# Designing a minibinder for a DUF4142 domain

A surface rich in lysine, arginine and carboxylates poses a chemical problem: its charges are comfortable in water, and a binder must compensate for any it buries. Here they surround a few methionine and isoleucine side chains on the helices of a DUF4142 domain-containing protein from Bacteroidota.

The target: MKNKLIVPLMSLMLSATVLDAQDRTDPVKEANSANEKKSDQKLVNEDDAQFLVKSADARMMDSREGKLALERGTTAAIRNYGSLMVKDQAMLLGKIKQLATNRKISLPADISNDKKEGHDELREKTGEDFDKKFIKMMIIDHERDVKLFKKAVESDDKDISNFAKKYQPMIQSHLDKINAIKG

The starting 66-residue minibinder: MTKAERLAALREIAQQAPEDPVAPWERLQELRQRPDFDVDEAADDLGIPLQTLKNRIMDLEDLAEQ

Every structure and binding outcome here is computed, and none is measured. Substitutions are always in the binder, and each variant is built from the best design so far.

## The charged rim

Binder Arg34 makes a backbone hydrogen bond with target Lys147, and binder Asp62 a salt bridge with target Lys136. Would R34M with D62A change predicted binding?

Yes, it becomes far weaker, and no reliable pose emerges. Alanine cannot form the salt bridge, a plausible cause, though R34M may contribute.

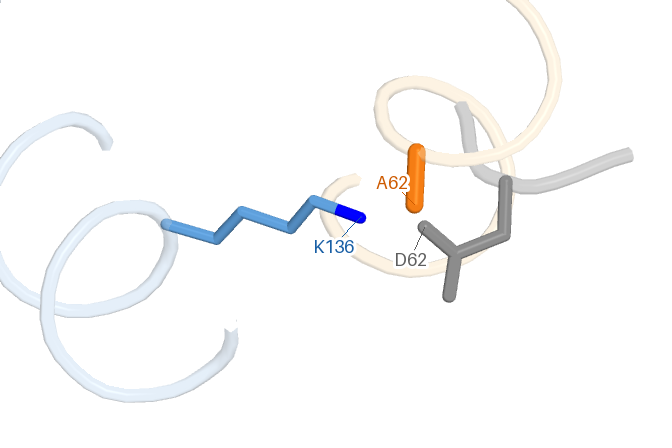
D62A overlaid near target Lys136, with the old side chain gray, the new one orange and target residues blue. Throughout, dashed lines are the polar contacts of just the one model drawn; the text follows the consensus of the predictions, so the two can differ.

Binder Asp40 pairs with target Lys54 and Arg144, while binder Leu50 grazes target Asp114 and Arg144. Would D40E with L50A be an upgrade?

No, a large predicted downgrade, with placement uncertain. The charge survives, so glutamate's extra length or leucine's lost bulk may be responsible.

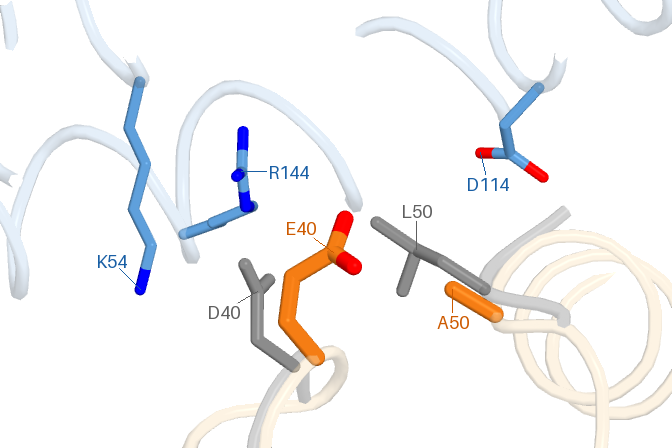
D40E and L50A overlaid near target Lys54, Asp114 and Arg144.

Binder Arg32 pairs with target Glu143 and makes a backbone hydrogen bond with Lys147. Binder Lys54 lies against target Ile140, pairs with Asp141 and sits near the like-charged Lys115. Does R32Y with K54V hold the target more firmly?

No, far less firmly in the prediction, which finds no dependable pose. Losing both positive charges may outweigh any relief from repulsion.

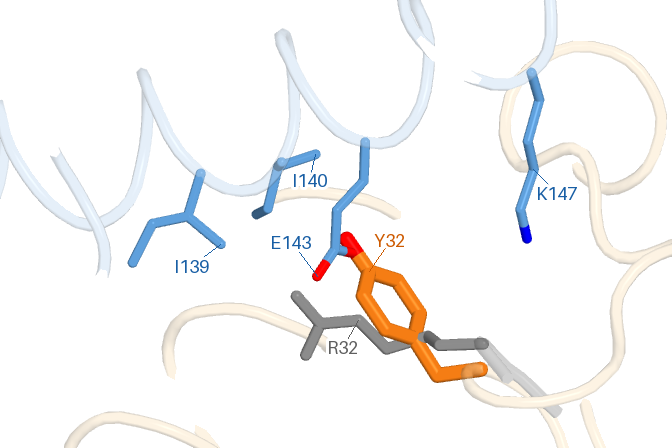
R32Y overlaid near target Ile140, Glu143 and Lys147.

Binder Ile57, like Lys54, rests on target Ile140, while binder Arg32 and Arg34 engage target Lys147. Would R32L, R34F, K54R and I57M together alter binding?

Yes, predicted binding is much weaker and the pose unresolved. Leucine cannot pair with target Glu143, but the four effects are inseparable.

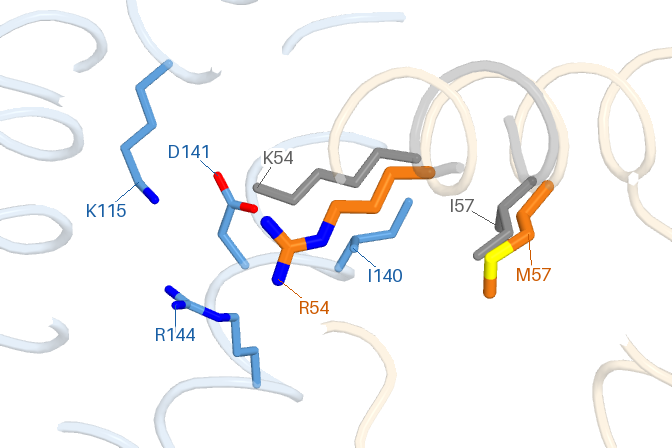
K54R and I57M overlaid near target Lys115, Ile140, Asp141 and Arg144.

Suppose R34Y and D40W put aromatic rings where the binder meets target Lys147, Lys54 and Arg144. Is that an upgrade?

No, a steep computed downgrade, without a trustworthy pose. Tryptophan may be too bulky, and it cannot balance the target's positive charges.

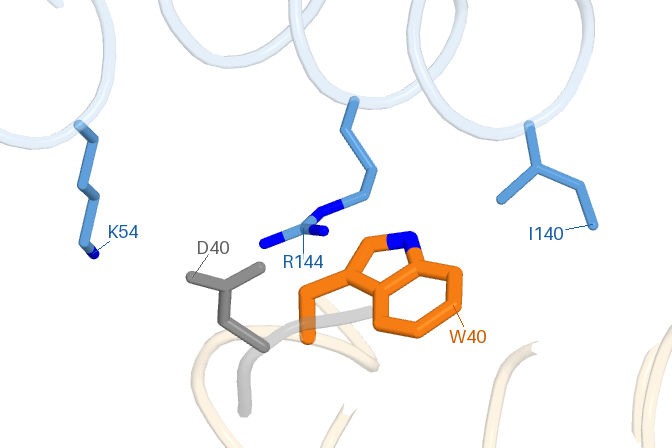
D40W near target Lys54, Ile140 and Arg144.

Does D40W alone, replacing the partner of target Lys54 and Arg144, give a firmer hold?

No, the predicted hold is far looser, and placement stays uncertain. This substitution is sufficient for the loss, suggesting that a compact carboxylate suits the spot.

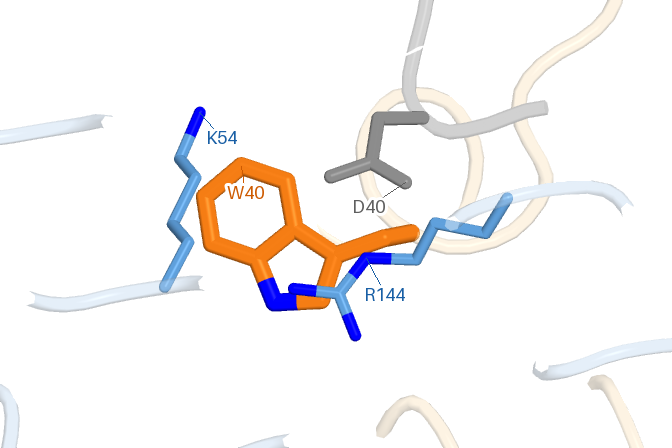
D40W near target Lys54 and Arg144.

Would D62Y, at the binder's salt bridge with target Lys136, make a difference?

Yes, modelled binding weakens sharply, with no convincing pose. Tyrosine and the earlier alanine both lack the charge, so the ion pair probably matters.

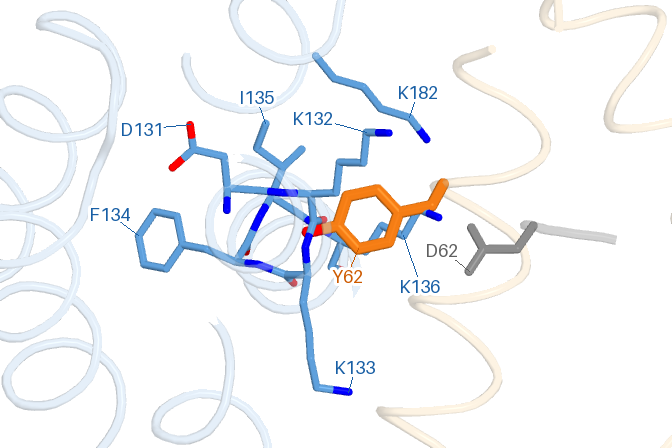
D62Y overlaid near target Lys133, Lys136 and Lys182.

Suppose R32T replaces the binder arginine that reaches target Glu143. Is binding upgraded?

No, the prediction is a major downgrade with no secure placement. Short, neutral threonine probably cannot replace arginine's reach and charge.

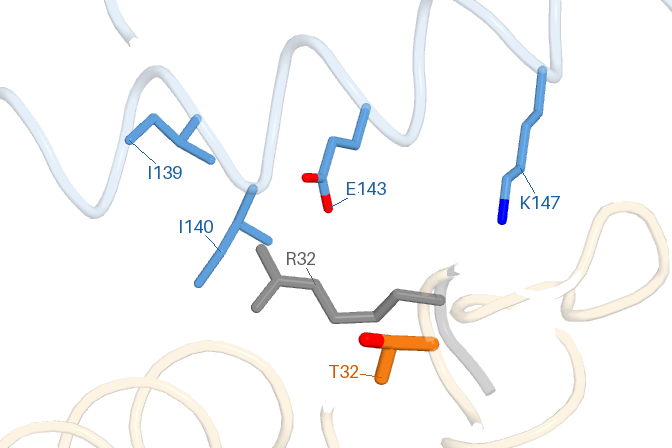
R32T overlaid near target Ile140, Glu143 and Lys147.

## Helices 3 and 4 and the nearby loop

Binder Phe37, like Arg32, makes a backbone hydrogen bond with target Lys147. Binder Ile57 touches target Ile140, and binder Met58 covers target Lys136, Met137 and Ile140. Do R32N, F37Y, I57V and M58I tighten the hold?

No, it is predicted to loosen greatly, leaving the pose in doubt. Losing binder Arg32 could suffice, so this says little about the three milder substitutions.

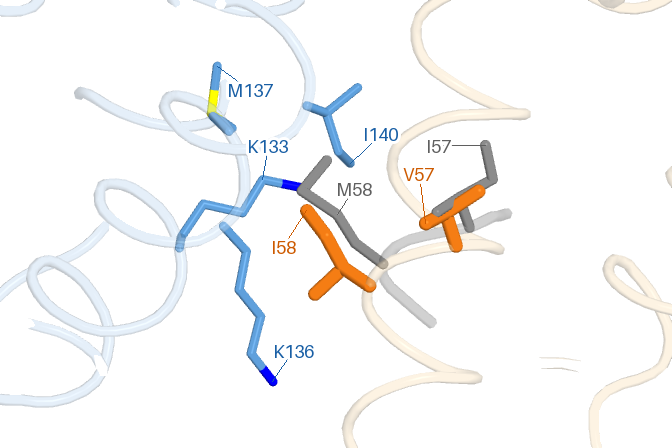
M58I and I57V near target Lys133, Lys136, Met137 and Ile140.

Binder Val39, Asp40 and, faintly, Leu50 meet target Arg144, while binder Phe37 engages target Lys147. Would F37N, V39I, D40T and L50I change binding?

Yes, computed binding is far weaker, and no clear pose forms. Removing the carboxylate at position 40 is a likely contributor.

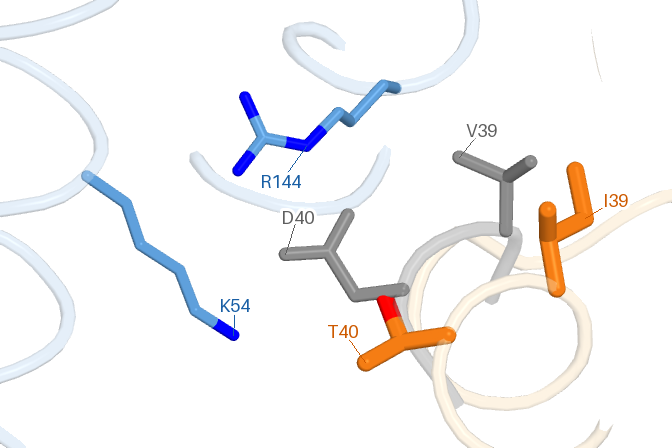
D40T and V39I overlaid near target Lys54 and Arg144.

Binder Arg32, Asp40 and Lys54 all form salt bridges, as does binder Glu61 with target Lys182. Would R32E, D40S, K54Q and E61Q be an upgrade?

No, a severe predicted downgrade, lacking a credible pose. None of those pairings can persist, and binder Glu32 might repel target Glu143.

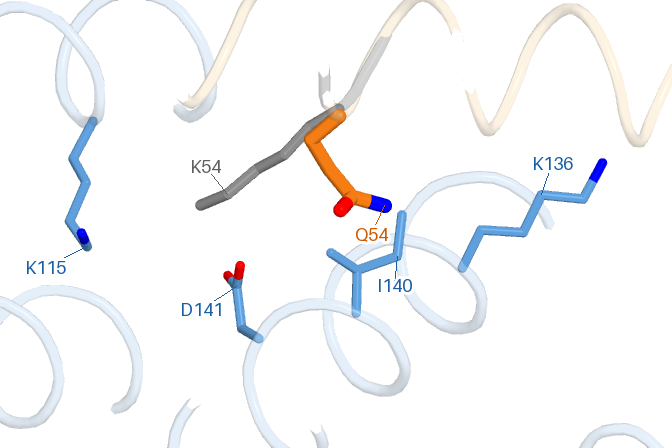
K54Q overlaid near target Lys115, Lys136, Ile140 and Asp141.

Do R34W, at the loop contact with target Lys147, and L50N, at the light contact with target Asp114 and Arg144, bind more firmly?

No, much less firmly by prediction, with placement unsettled. The original contacts do not explain so large a loss.

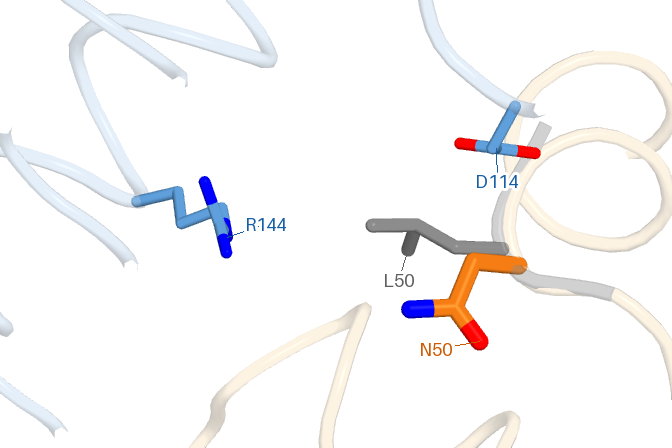
L50N overlaid near target Asp114 and Arg144.

Would L50K alone, where binder leucine only brushes target Asp114 and Arg144, affect binding?

Yes, predicted binding is far weaker. The binder adopts a different pose, with its Lys50 making no lasting target contact. Leucine may support the binder's own fold, though that is conjecture.

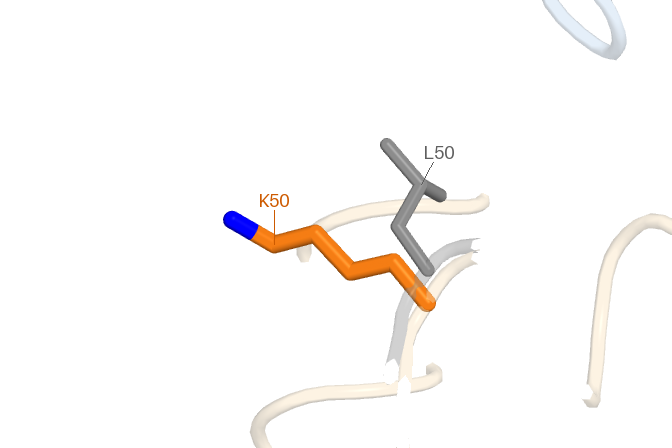
L50K with the old binder laid onto the new pose and no target residue close enough to draw.

Binder Asn55 hydrogen-bonds to target Glu121. Suppose N55D joins R32M, D40E and L50I, at the contacts with target Glu143, Lys54 and Arg144. Is that an upgrade?

No, a large modelled downgrade, with no reliable pose. Binder Asp55 could repel target Glu121, and losing binder Arg32 is another suspect.

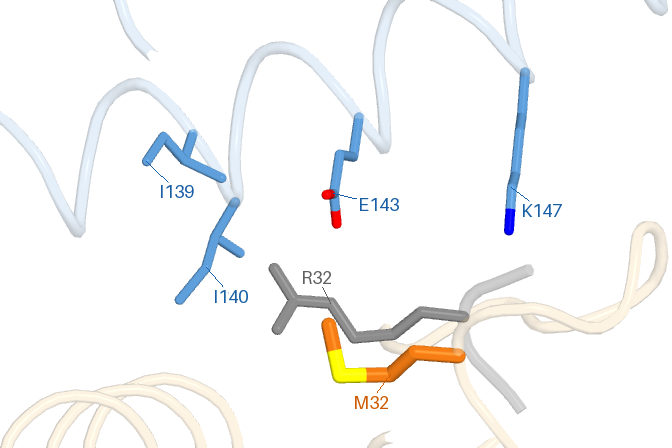
R32M overlaid near target Ile140, Glu143 and Lys147.

## Around target Ile140

Binder Lys54 touches target Ile140 and pairs with Asp141, close to Lys115. Does K54F give a firmer hold?

Yes, predicted binding is firmer, and this becomes the best design so far. Binder Phe54 rests against target Ile140 and Arg144. As the pose shifts, binder Arg32 reaches target Ile140, binder Pro49 meets target Asp114, and binder Glu65 pairs with target Lys136, while binder Gln51 leaves target Gly118.

Nonpolar contact and relief from repulsion apparently outweigh the lost salt bridge. Valine and glutamine also removed the charge, but their accompanying substitutions prevent a fair comparison.

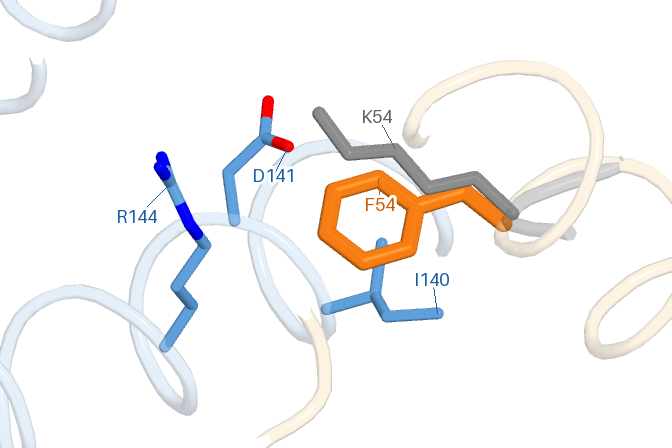
K54F near target Ile140, Asp141 and Arg144, with the old binder laid onto the new pose.

Binder Arg32, Arg34 and Phe37 still engage target Lys147, with the first also meeting target Ile140 and Glu143. Binder Leu46 has no stable target contact. Would R32W, R34L, F37D and L46I change binding?

Yes, predicted binding falls far below the K54F design, and the pose is uncertain. Losing the salt bridge to target Glu143 again offers a possible explanation.

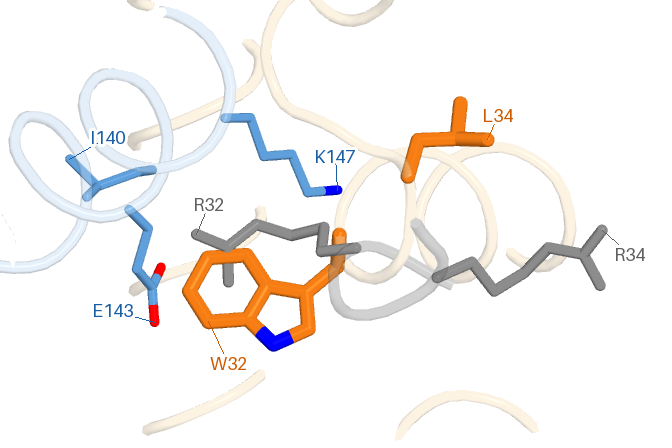
R32W and R34L overlaid near target Ile140, Glu143 and Lys147.

In the K54F design, binder Gln51 touches target Asp114 and Lys115, binder Met58 touches target Lys136 and Met137, and binder Val39 touches target Arg144. Binder Ala23 makes no regular contact. Would A23G, V39I, Q51F and M58I be an upgrade?

Yes, a predicted upgrade, and all four carry forward. Binder Phe51 keeps the backbone hydrogen bond with target Asp114 and adds contact with Met61, Gly118 and Met137. Binder Ile58 adds target Lys133 and Ile140, Ile39 stays on target Arg144, and Gly23 remains out of contact.

The pose shifts: binder Phe54 trades target Arg144 for Asp141, binder Asn55 hydrogen-bonds to target Lys133, and binder Arg32 leaves target Ile140. Broader nonpolar packing probably helps, although no substitution is isolated. V39I and M58I both appeared in earlier losing variants, so a losing combination need not condemn each member.

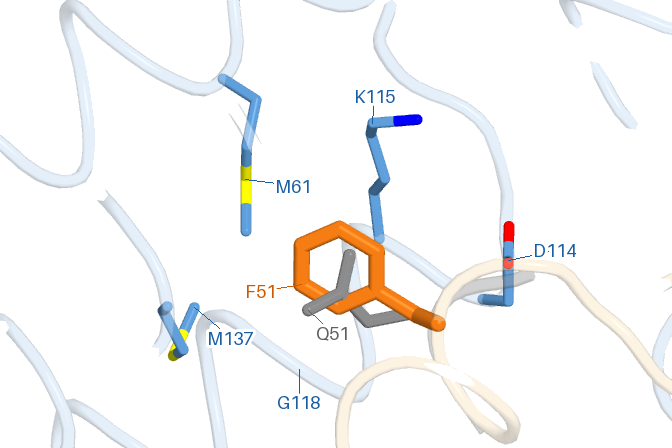
Q51F near target Met61, Asp114, Lys115, Gly118 and Met137.

Neither binder Pro24 nor Leu53 consistently touches the target. Does P24A with L53F bind more firmly than the best design so far?

Yes, more firmly in the prediction, and both are kept. Neither new residue makes a steady target contact, but binder Phe54 now reaches target Met137. The effect is presumably indirect, perhaps through the binder's internal packing.

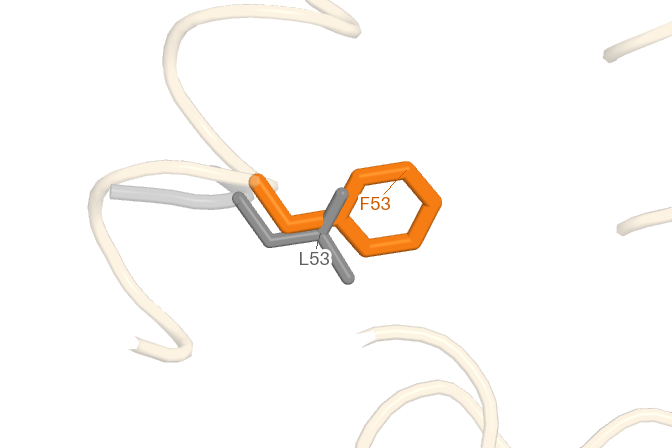
L53F, with no target residue close enough to draw.

## The whole interface

This last variant is the best overall, combining A23G, P24A, V39I, Q51F, L53F, K54F and M58I. Its modelled interface is confident, and its predicted binding is far better than the start's.

The final sequence: MTKAERLAALREIAQQAPEDPVGAWERLQELRQRPDFDIDEAADDLGIPLFTFFNRIIDLEDLAEQ

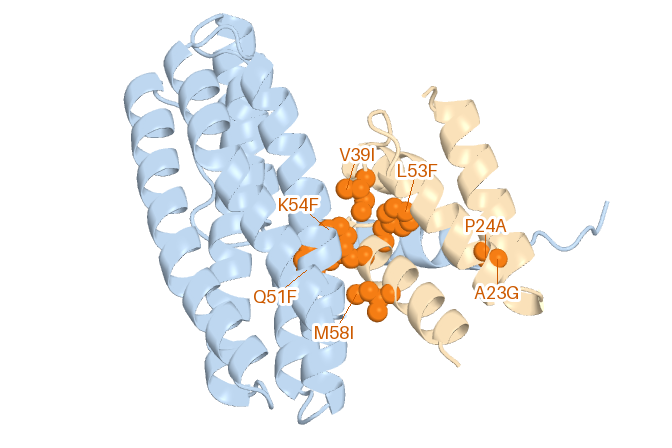
The final complex, with the target pale blue, the binder pale orange and side chains that differ from the start as orange spheres.

The predictions favor a nonpolar center on binder helix 4: aromatic rings at 51 and 54 and isoleucines at 57 and 58, together covering target Met61, Met137 and Ile140. Among these, only the ring at 54 is tested alone.

Around that center they favor complementary charges: binder Arg32 for target Glu143, Asp40 for target Lys54 and Arg144, and Asp62 for target Lys136. The final model also retains the binder loop's backbone hydrogen bonds with target Lys147, Asn55's hydrogen bonds with target Glu121 and Lys133, and salt bridges from binder Glu61 and Glu65 to target Lys182 and Lys136, respectively.

They disfavor lysine at binder position 54, giving up the charges at 32, 40 or 62, and replacing Leu50, which appears sensitive despite its light starting contact.